# A nanobody against a TPR repeat protein from Nitratireductor pacificus

The starting design is a 115-residue nanobody (VHH) set against a largely helical surface of a TPR repeat-containing protein from Nitratireductor pacificus. All structures and binding outcomes here are predictions, with no experimental measurement behind them.

Target: MMHEELKPTEQAAFDRANRGIELGVDAKHAQSLEEWRAATEIVGSGDVREDLAQWVKSGYGAALYDTGAYAEAIEIALETLQWSEAQRSVLSLLTVARSQLALGYTDAAKPYLQKIHERIGADIYEQFEDDKHATIRSAL

Starting nanobody: EVQLVESGGGLVQTGDSLRLSCAASGSLYSYYYMAWFRQAPGKQRELVARVFPPGLTDYADFAKVRFTISRDTAKQTVYLQMSSLRPEDTAVYYCAVVSLSRTYWGQGTQVTVSS

In silico complex, binder last:
């Protein structure tokens, strides 16, 4: 059976992103971020599949959030927002909302929290720490 | 909350094919990949194959030729097509979703390949 073939640059970005996932699961967030950053630089060349580029960038945004780089996480997640929503994923919405709440930008976070709630209902509360739940209830 | 339900396991003969299915109940809202793992008696759980949201796949070396992972995004279902089965493929096969915060596991489905 034939498997889908990635170009060498696409394979390199994919391998880096996978290392980012493995490191992130192990809570090695700084090392994870460096792998995601490298993957993002590769896909930024423009010589890769758009769906791979968007997926890599969406993971990079989440990795930025995990290290506390909230302003940069917002910038990256906004670039992948439309693609993420087209995949029925709230990943990019979560990265924006979580980062805005971490920065104290509660009013800016409201429309993103409302979109997340439209997609996943009460499951939104599982996506945030308990100390954010009152703020989420007020925004909804 | 994601719940994973595997099906399609059973007892088969060497050389047979099987197709495993894993359906997610609830929506997969933010995940890195879905995967199949397997665990033979007395051994550690090992990755068989992964599928990522863009539709990309990768495989453990032992699976590359004989197994194919695929998905139906509309049904939130992932499949593992296994062909040319061998007794060493005997294991419990687990579906997994690796997300930002945790890994979700199914209960597993037994595959037994007799000589």
């Amino acid at each position: 059976m034939m498997h889908e073939e990635l170009k060498p640059t696409e394979q390199a970005a994919f391998d880096r992103a996978n290392r980012g996932i493995e490191l992130g699961v192990d809570a090695k967030h700084a090392q994870s971020l460096e792998e995601w950053r490298a993957a993002t630089e590769i896909v930024g060349s423009g010589d890769v599949r758009e769906d791979l580029a968007q997926w890599v960038k969406s993971g990079y945004g989440a990795a930025l959030y995990d290290t506390g780089a909230y302003a940069e996480a917002i910038e990256i997640a906004l670039e992948t927002l439309q693609w993420s929503e087209a995949q029925r994923s709230v990943l990019s919405l979560l990265t924006v909302a979580r980062s805005q709440l971490a920065l104290g930008y509660t009013d800016a976070a409201k429309p993103y929290l409302q979109k997340i709630h439209e997609r996943i209902g009460a499951d939104i509360y599982e996506q945030f720490e308990d100390d954010k739940h009152a703020t989420i209830r007020s925004a909804l | 909350e994601v719940q994973l339900v595997e099906s399609g396991g059973g007892l088969v003969q060497t050389g047979d094919s099987l197709r495993l299915s894993c359906a997610a109940s609830g929506s997969l809202y933010s995940y890195y990949y879905m995967a199949w793992f397997r665990q033979a008696p007395g051994k550690q759980r090992e990755l068989v194959a992964r599928v990522f949201p863009p539709g990309l796949t990768d495989y453990a070396d032992f699976a590359k030729v004989r197994f194919t992972i695929s998905r139906d995004t509309a049904k939130q279902t992932v499949y593992l097509q296994m062909s040319s089965l061998r007794p060493e493929d005997t294991a419990v096969y687990y579906c997994a979703v690796v997300s930002l915060s945790r890994t979700y596991w199914g209960q597993g489905t037994q595959v037994t390949v007799s000589s």

Residues are numbered sequentially along each chain, not by an antibody convention. In CDR1, the nanobody's Y29 forms backbone hydrogen bonds with target S89 and V90, while Y32 and Y33 lie against target I21. CDR2 covers target F14, N18, D51 and W55, and L100 of CDR3 rests on target L91. Each mutant is made from, and compared with, the working design, the best one so far.

## P53V/P54I

Replacing both CDR2 prolines, P53V/P54I, is predicted to boost binding. P54 met target D51 and W55, whereas I54 also reaches L52 and W83. V53 only grazes W55, and the nanobody loses contacts with target F14 and H3. The longer hydrocarbon chain at 54 probably pays by covering more nonpolar surface, though the substitutions are not tested separately. This mutant becomes the working design.

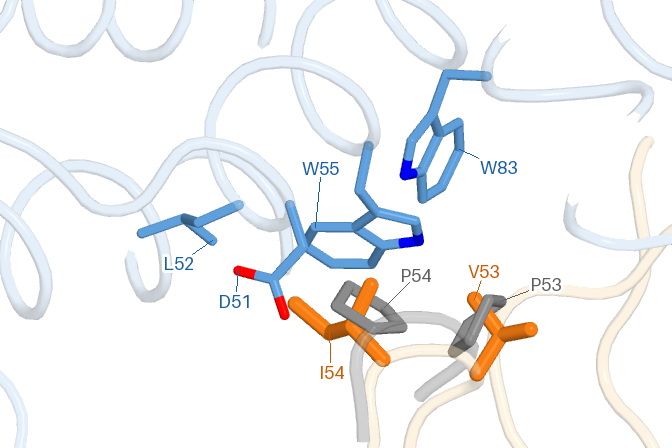
P53V/P54I beside target D51, L52, W55 and W83, with old side chains gray, new ones orange and target residues blue. Only one of the repeated predictions is pictured each time, with dashes for its possible hydrogen bonds; the text follows the consensus of the predictions, so the two can differ.

## I54V/Y59R

The CDR2 mutant I54V/Y59R ranks worse. Valine, one carbon shorter, keeps target D51 and W55 but gives up L52 and W83. R59 trades the tyrosine's contact with target H3 for a hydrogen bond to the M1 backbone. The shrunken hydrophobic contact is a plausible cause, although R59 may contribute.

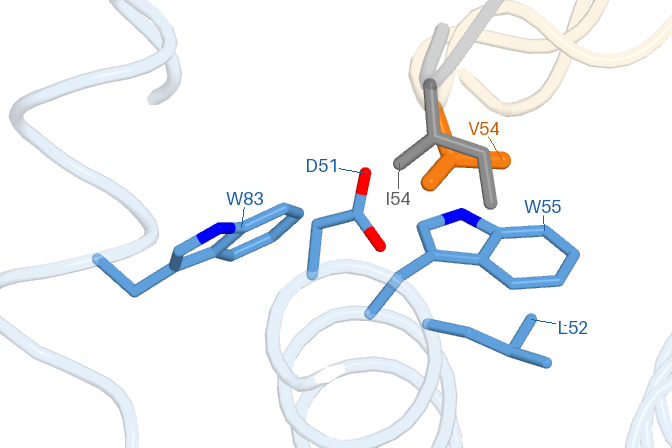
I54V with target D51, L52, W55 and W83.

## L56I

L56I leaves the ranking about the same and is not kept. Both isomers sit against target L6 and F14, so this CDR2 position seems indifferent to where the chain branches. A new hydrogen bond from the I54 backbone to target R49 brings no evident benefit.

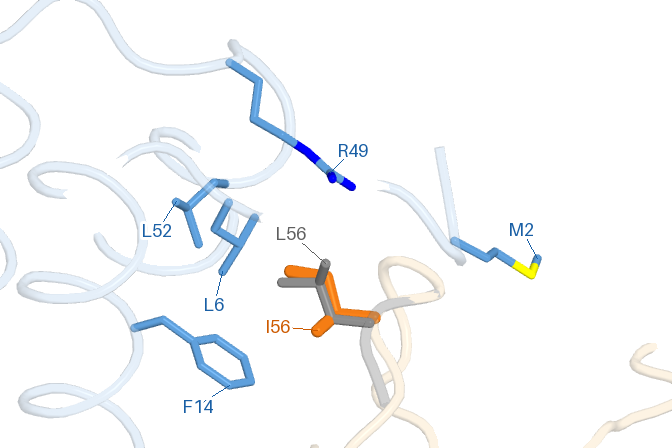
L56I near target L6, F14, R49 and L52.

## V53I/I54P

V53I/I54P is expected to be a weaker binder. I53 gains contact with target W55, W83 and Q87, but the restored proline withdraws from L52 and W83. Extra bulk at 53 apparently cannot substitute for isoleucine at 54.

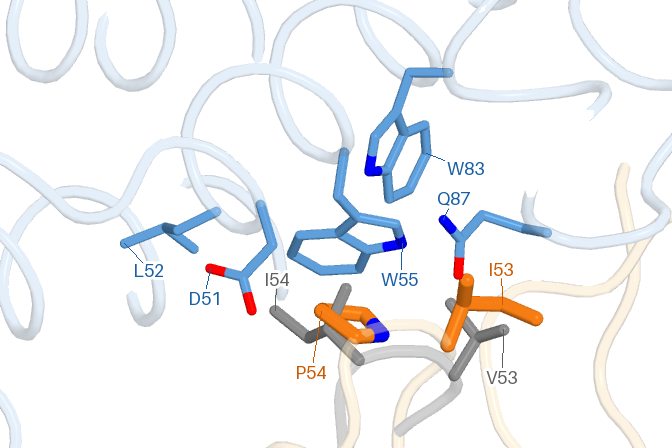
V53I/I54P with target D51, L52, W55, W83 and Q87.

## D58N

With D58N in CDR2, predicted binding hardly moves. The aspartate only brushes target N18, while the amide forms a hydrogen bond with it. Such a bond may merely replace one to water, and D58 stays.

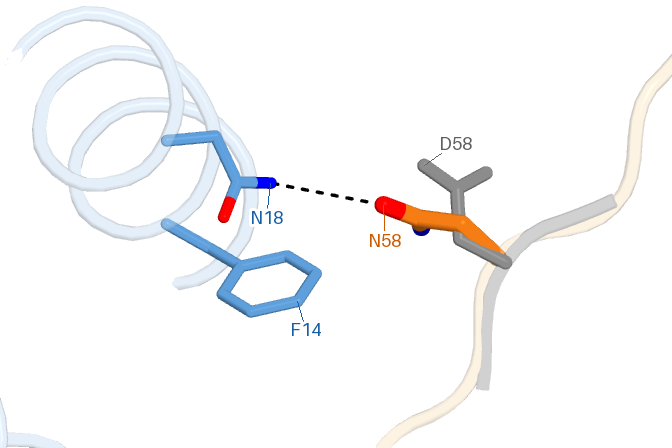
D58N beside target F14 and N18.

## S30E

S30E is about level by the score and is set aside. Serine and glutamate both touch target L91 from CDR1, and the added charge finds no partner.

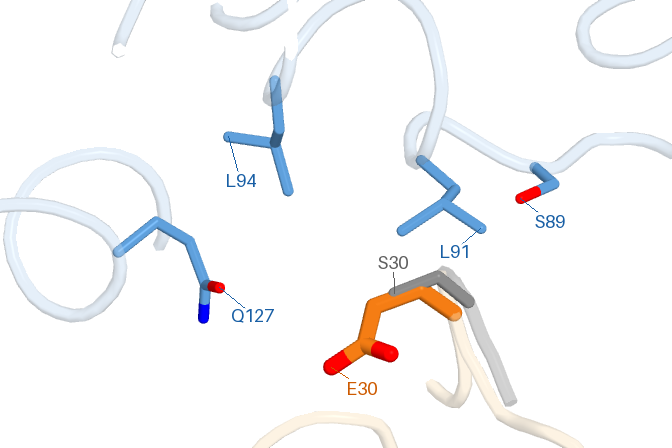
S30E near target S89, L91, L94 and Q127.

## Y33G/R50M

Y33G/R50M is far less likely to bind, by the model. Glycine removes the CDR1 ring that lay against target I21. In CDR2, methionine reaches I21 but cannot keep the salt bridge between R50 and target E22. New contacts elsewhere, with target N18, I21 and L94, do not compensate. Either the ring or the charge pair could account for the loss, as could both.

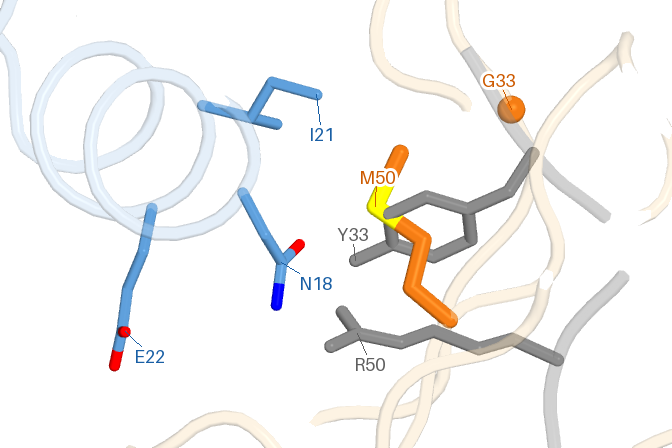
Y33G/R50M facing target N18, I21 and E22.

## Y29Q/F52W

Y29Q/F52W ranks far worse. Q29 in CDR1 preserves the backbone hydrogen bonds to target S89 and V90 and still touches V90 and I120. W52 in CDR2 adds target I21 to the phenylalanine's partners, F14, N18 and W55. These contacts do not explain the drop. Glutamine may cover the nonpolar patch poorly, or tryptophan may crowd its site.

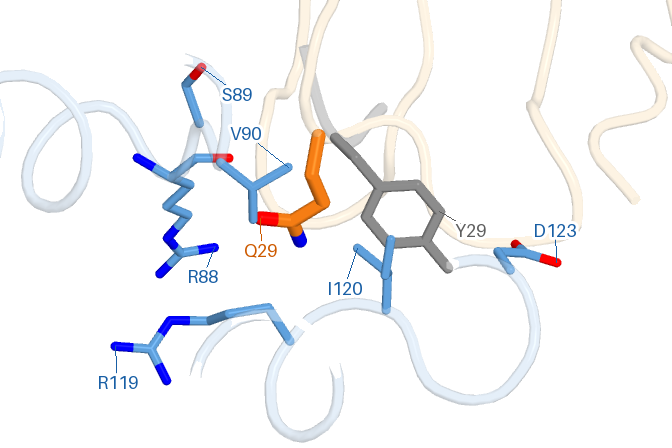
Y29Q among target S89, V90, I120 and D123.

## S30H

Predicted binding is essentially unchanged by S30H. Histidine meets target L91 just as serine and glutamate do, suggesting a permissive position. The serine remains.

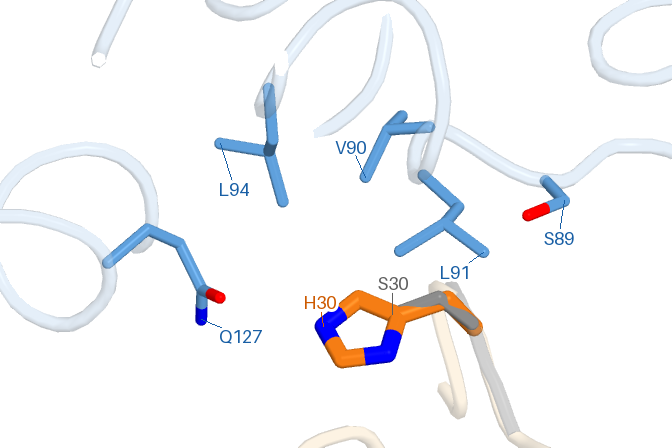
S30H near target S89, V90, L91 and L94.

## F52Y

F52Y ranks alongside the working design and is not adopted. The ring keeps its contacts with target F14, N18 and W55, and tyrosine adds a hydrogen bond to N18. As with D58N, bonding to this target amide earns nothing discernible.

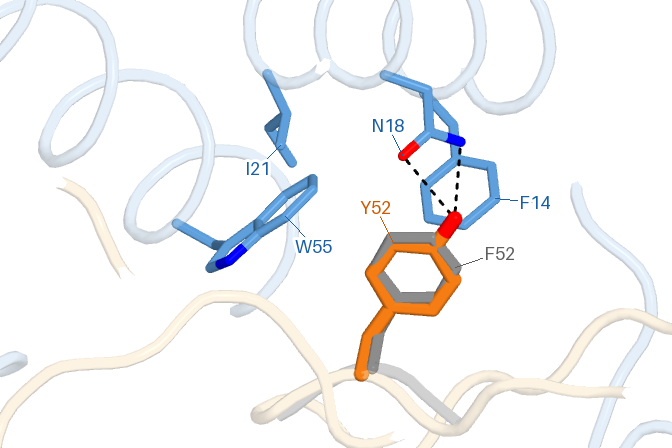
F52Y with target F14, N18, I21 and W55.

## L28F/L100P

L28F/L100P is neither superior nor inferior by the score, and is not carried forward. Position 28 in CDR1 has no lasting hold on the target with either side chain. In CDR3, proline maintains the leucine's contact with target L91, so the main interactions are much as before.

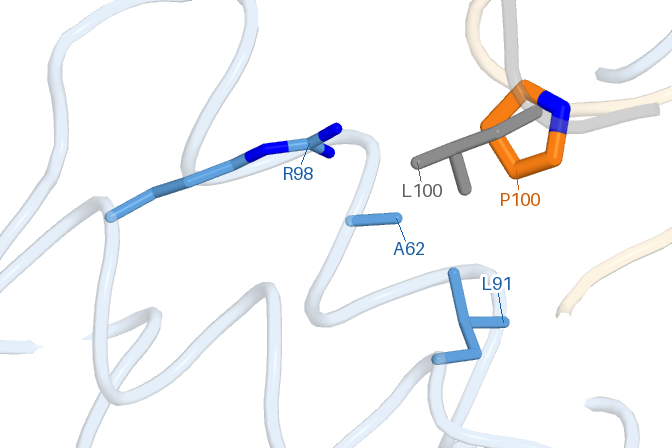
L100P near target A62, L91 and R98.

## Y32R

Y32R is predicted to diminish binding. The CDR1 tyrosine lies against both I21 and W36 of the target, but arginine retains only I21. A flexible, charged chain is probably a poor replacement for a flat ring between these hydrophobic residues.

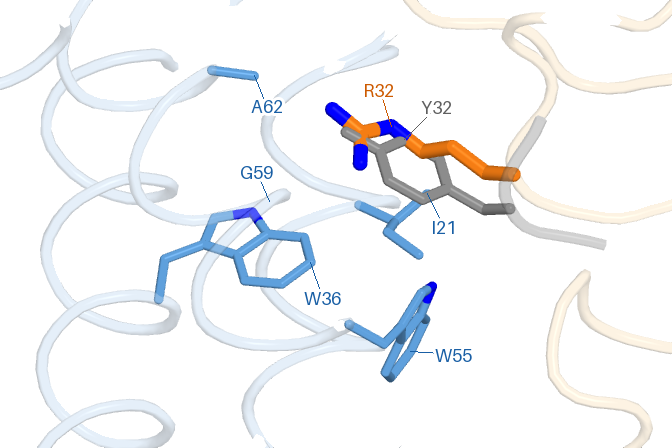
Y32R among target I21, W36, W55, G59 and A62.

## Y32F/Y33V

The double mutant Y32F/Y33V is inferior by the score. F32 keeps target I21 and W36 and extends to G59 and L91, whereas V33 falls away from I21. Since position 32 gains contacts, removal of Y33 is the likelier cause, in keeping with Y33G/R50M. The missing hydroxyl at 32 cannot be ruled out.

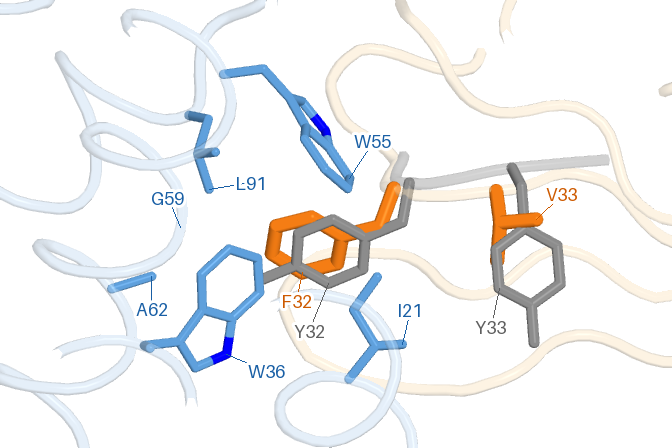
Y32F/Y33V with target I21, W36, G59 and L91.

## S101N

S101N is expected to be a stronger binder. The CDR3 serine makes no persistent contact with the target. Asparagine reaches target G24 and H29 and forms a hydrogen bond with D66, while the nanobody's Y32 picks up target W55. The longer amide seems to span a gap that serine leaves open, offering a donor to the carboxylate. N101 joins the working design.

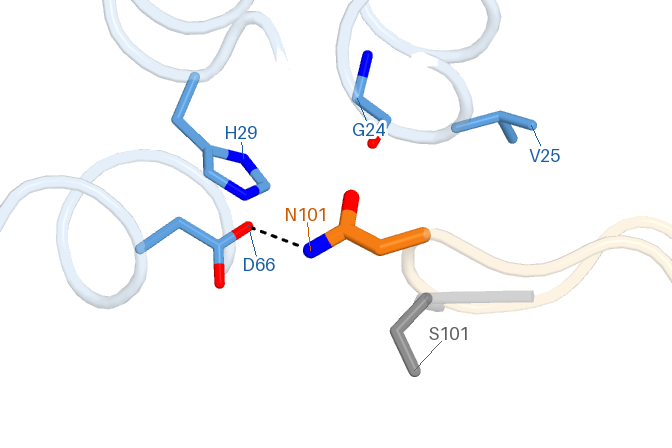
S101N with target G24, V25, H29 and D66.

## F52S/L56I

F52S/L56I is about as likely to bind as the working design, by the model, and is not retained. S52 only skims target F14 and W55 and loses N18. Meanwhile I56 adds target R49, and the nanobody's R50 and Y32 reach N18 and G59, respectively. The ring at 52 appears dispensable here, perhaps because other residues make up for it.

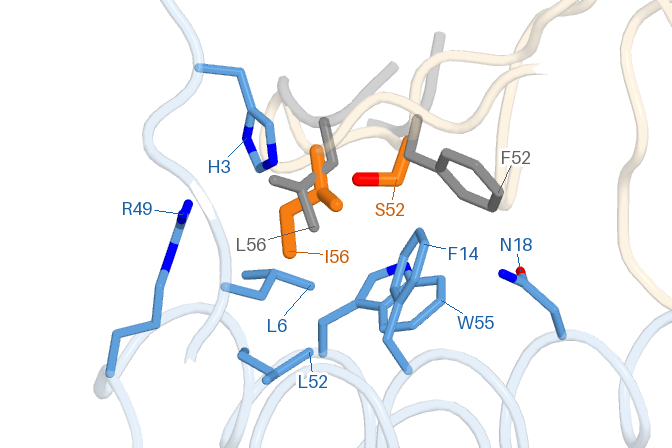
F52S/L56I near target L6, F14, N18, R49 and W55.

## F52L

F52L ranks worse. Leucine keeps target F14 and W55 but loses N18, and the nanobody's L56 parts from F14. Lost bulk alone cannot be the reason, since the smaller serine is tolerated alongside L56I. The branched leucine may instead disturb how CDR2 sits against F14.

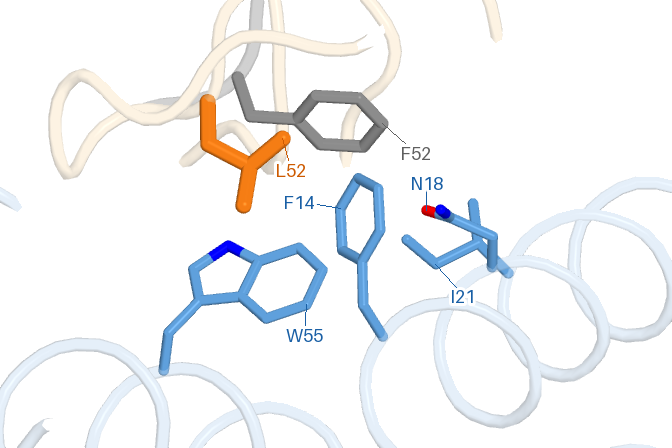
F52L with target F14, N18, I21 and W55.

## F52N/T103R

F52N/T103R is superior by the score and becomes the working design. N52 retains only target W55. In CDR3, where threonine scarcely met target V25, arginine lies along V25 and forms a salt bridge with E22. The nanobody's Y32 leaves W55 for G59 and L91, L100 lets go of L91, and R50 reaches N18. The arginine, pairing a hydrocarbon stem with a complementary charge, is the more obvious source of the gain, but neither substitution is tested alone.

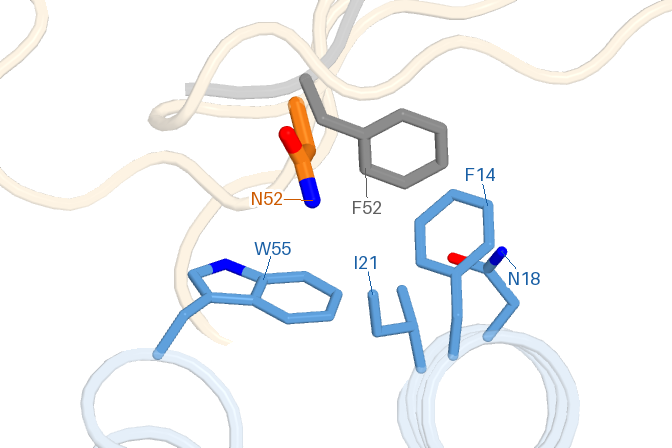
F52N with target F14, N18, I21 and W55.

## The final design

The best design overall carries F52N/P53V/P54I/S101N/T103R. It ranks far better than the start, and its interface is predicted with confidence.

Final nanobody: EVQLVESGGGLVQTGDSLRLSCAASGSLYSYYYMAWFRQAPGKQRELVARVNVIGLTDYADFAKVRFTISRDTAKQTVYLQMSSLRPEDTAVYYCAVVSLNRRYWGQGTQVTVSS

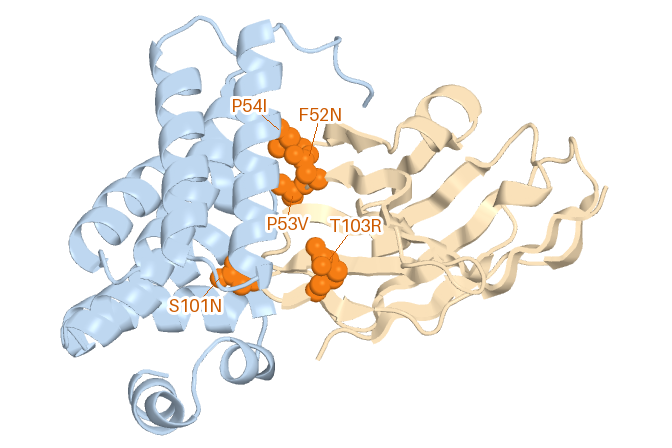
The whole final complex, with the target pale blue, the nanobody pale orange and side chains that differ from the start as orange spheres.

## What the target favors

The predictions favor hydrophobic coverage of two target patches. At L52, W55 and W83, isoleucine at nanobody position 54 fares best, and mutants with valine or proline there rank lower. Around target I21 and W36, they favor keeping the tyrosines at 32 and 33. Y29 is also best left in place against target V90 and I120, though its only replacement comes paired with F52W.

Polar residues appear most useful opposite the target's acids: asparagine at 101 for D66, and arginines at 50 and 103 for E22. Only N101 is supported by a single substitution. Extra hydrogen bonds to target N18 bring no predicted gain.

Nanobody positions 28, 30, 56, 58 and 100 tolerate the changes tried, and 52 need not be aromatic. The predictions argue against leucine at 52, arginine at 32, the Y29Q/F52W pair, and combinations that strip away Y33 or the R50 salt bridge.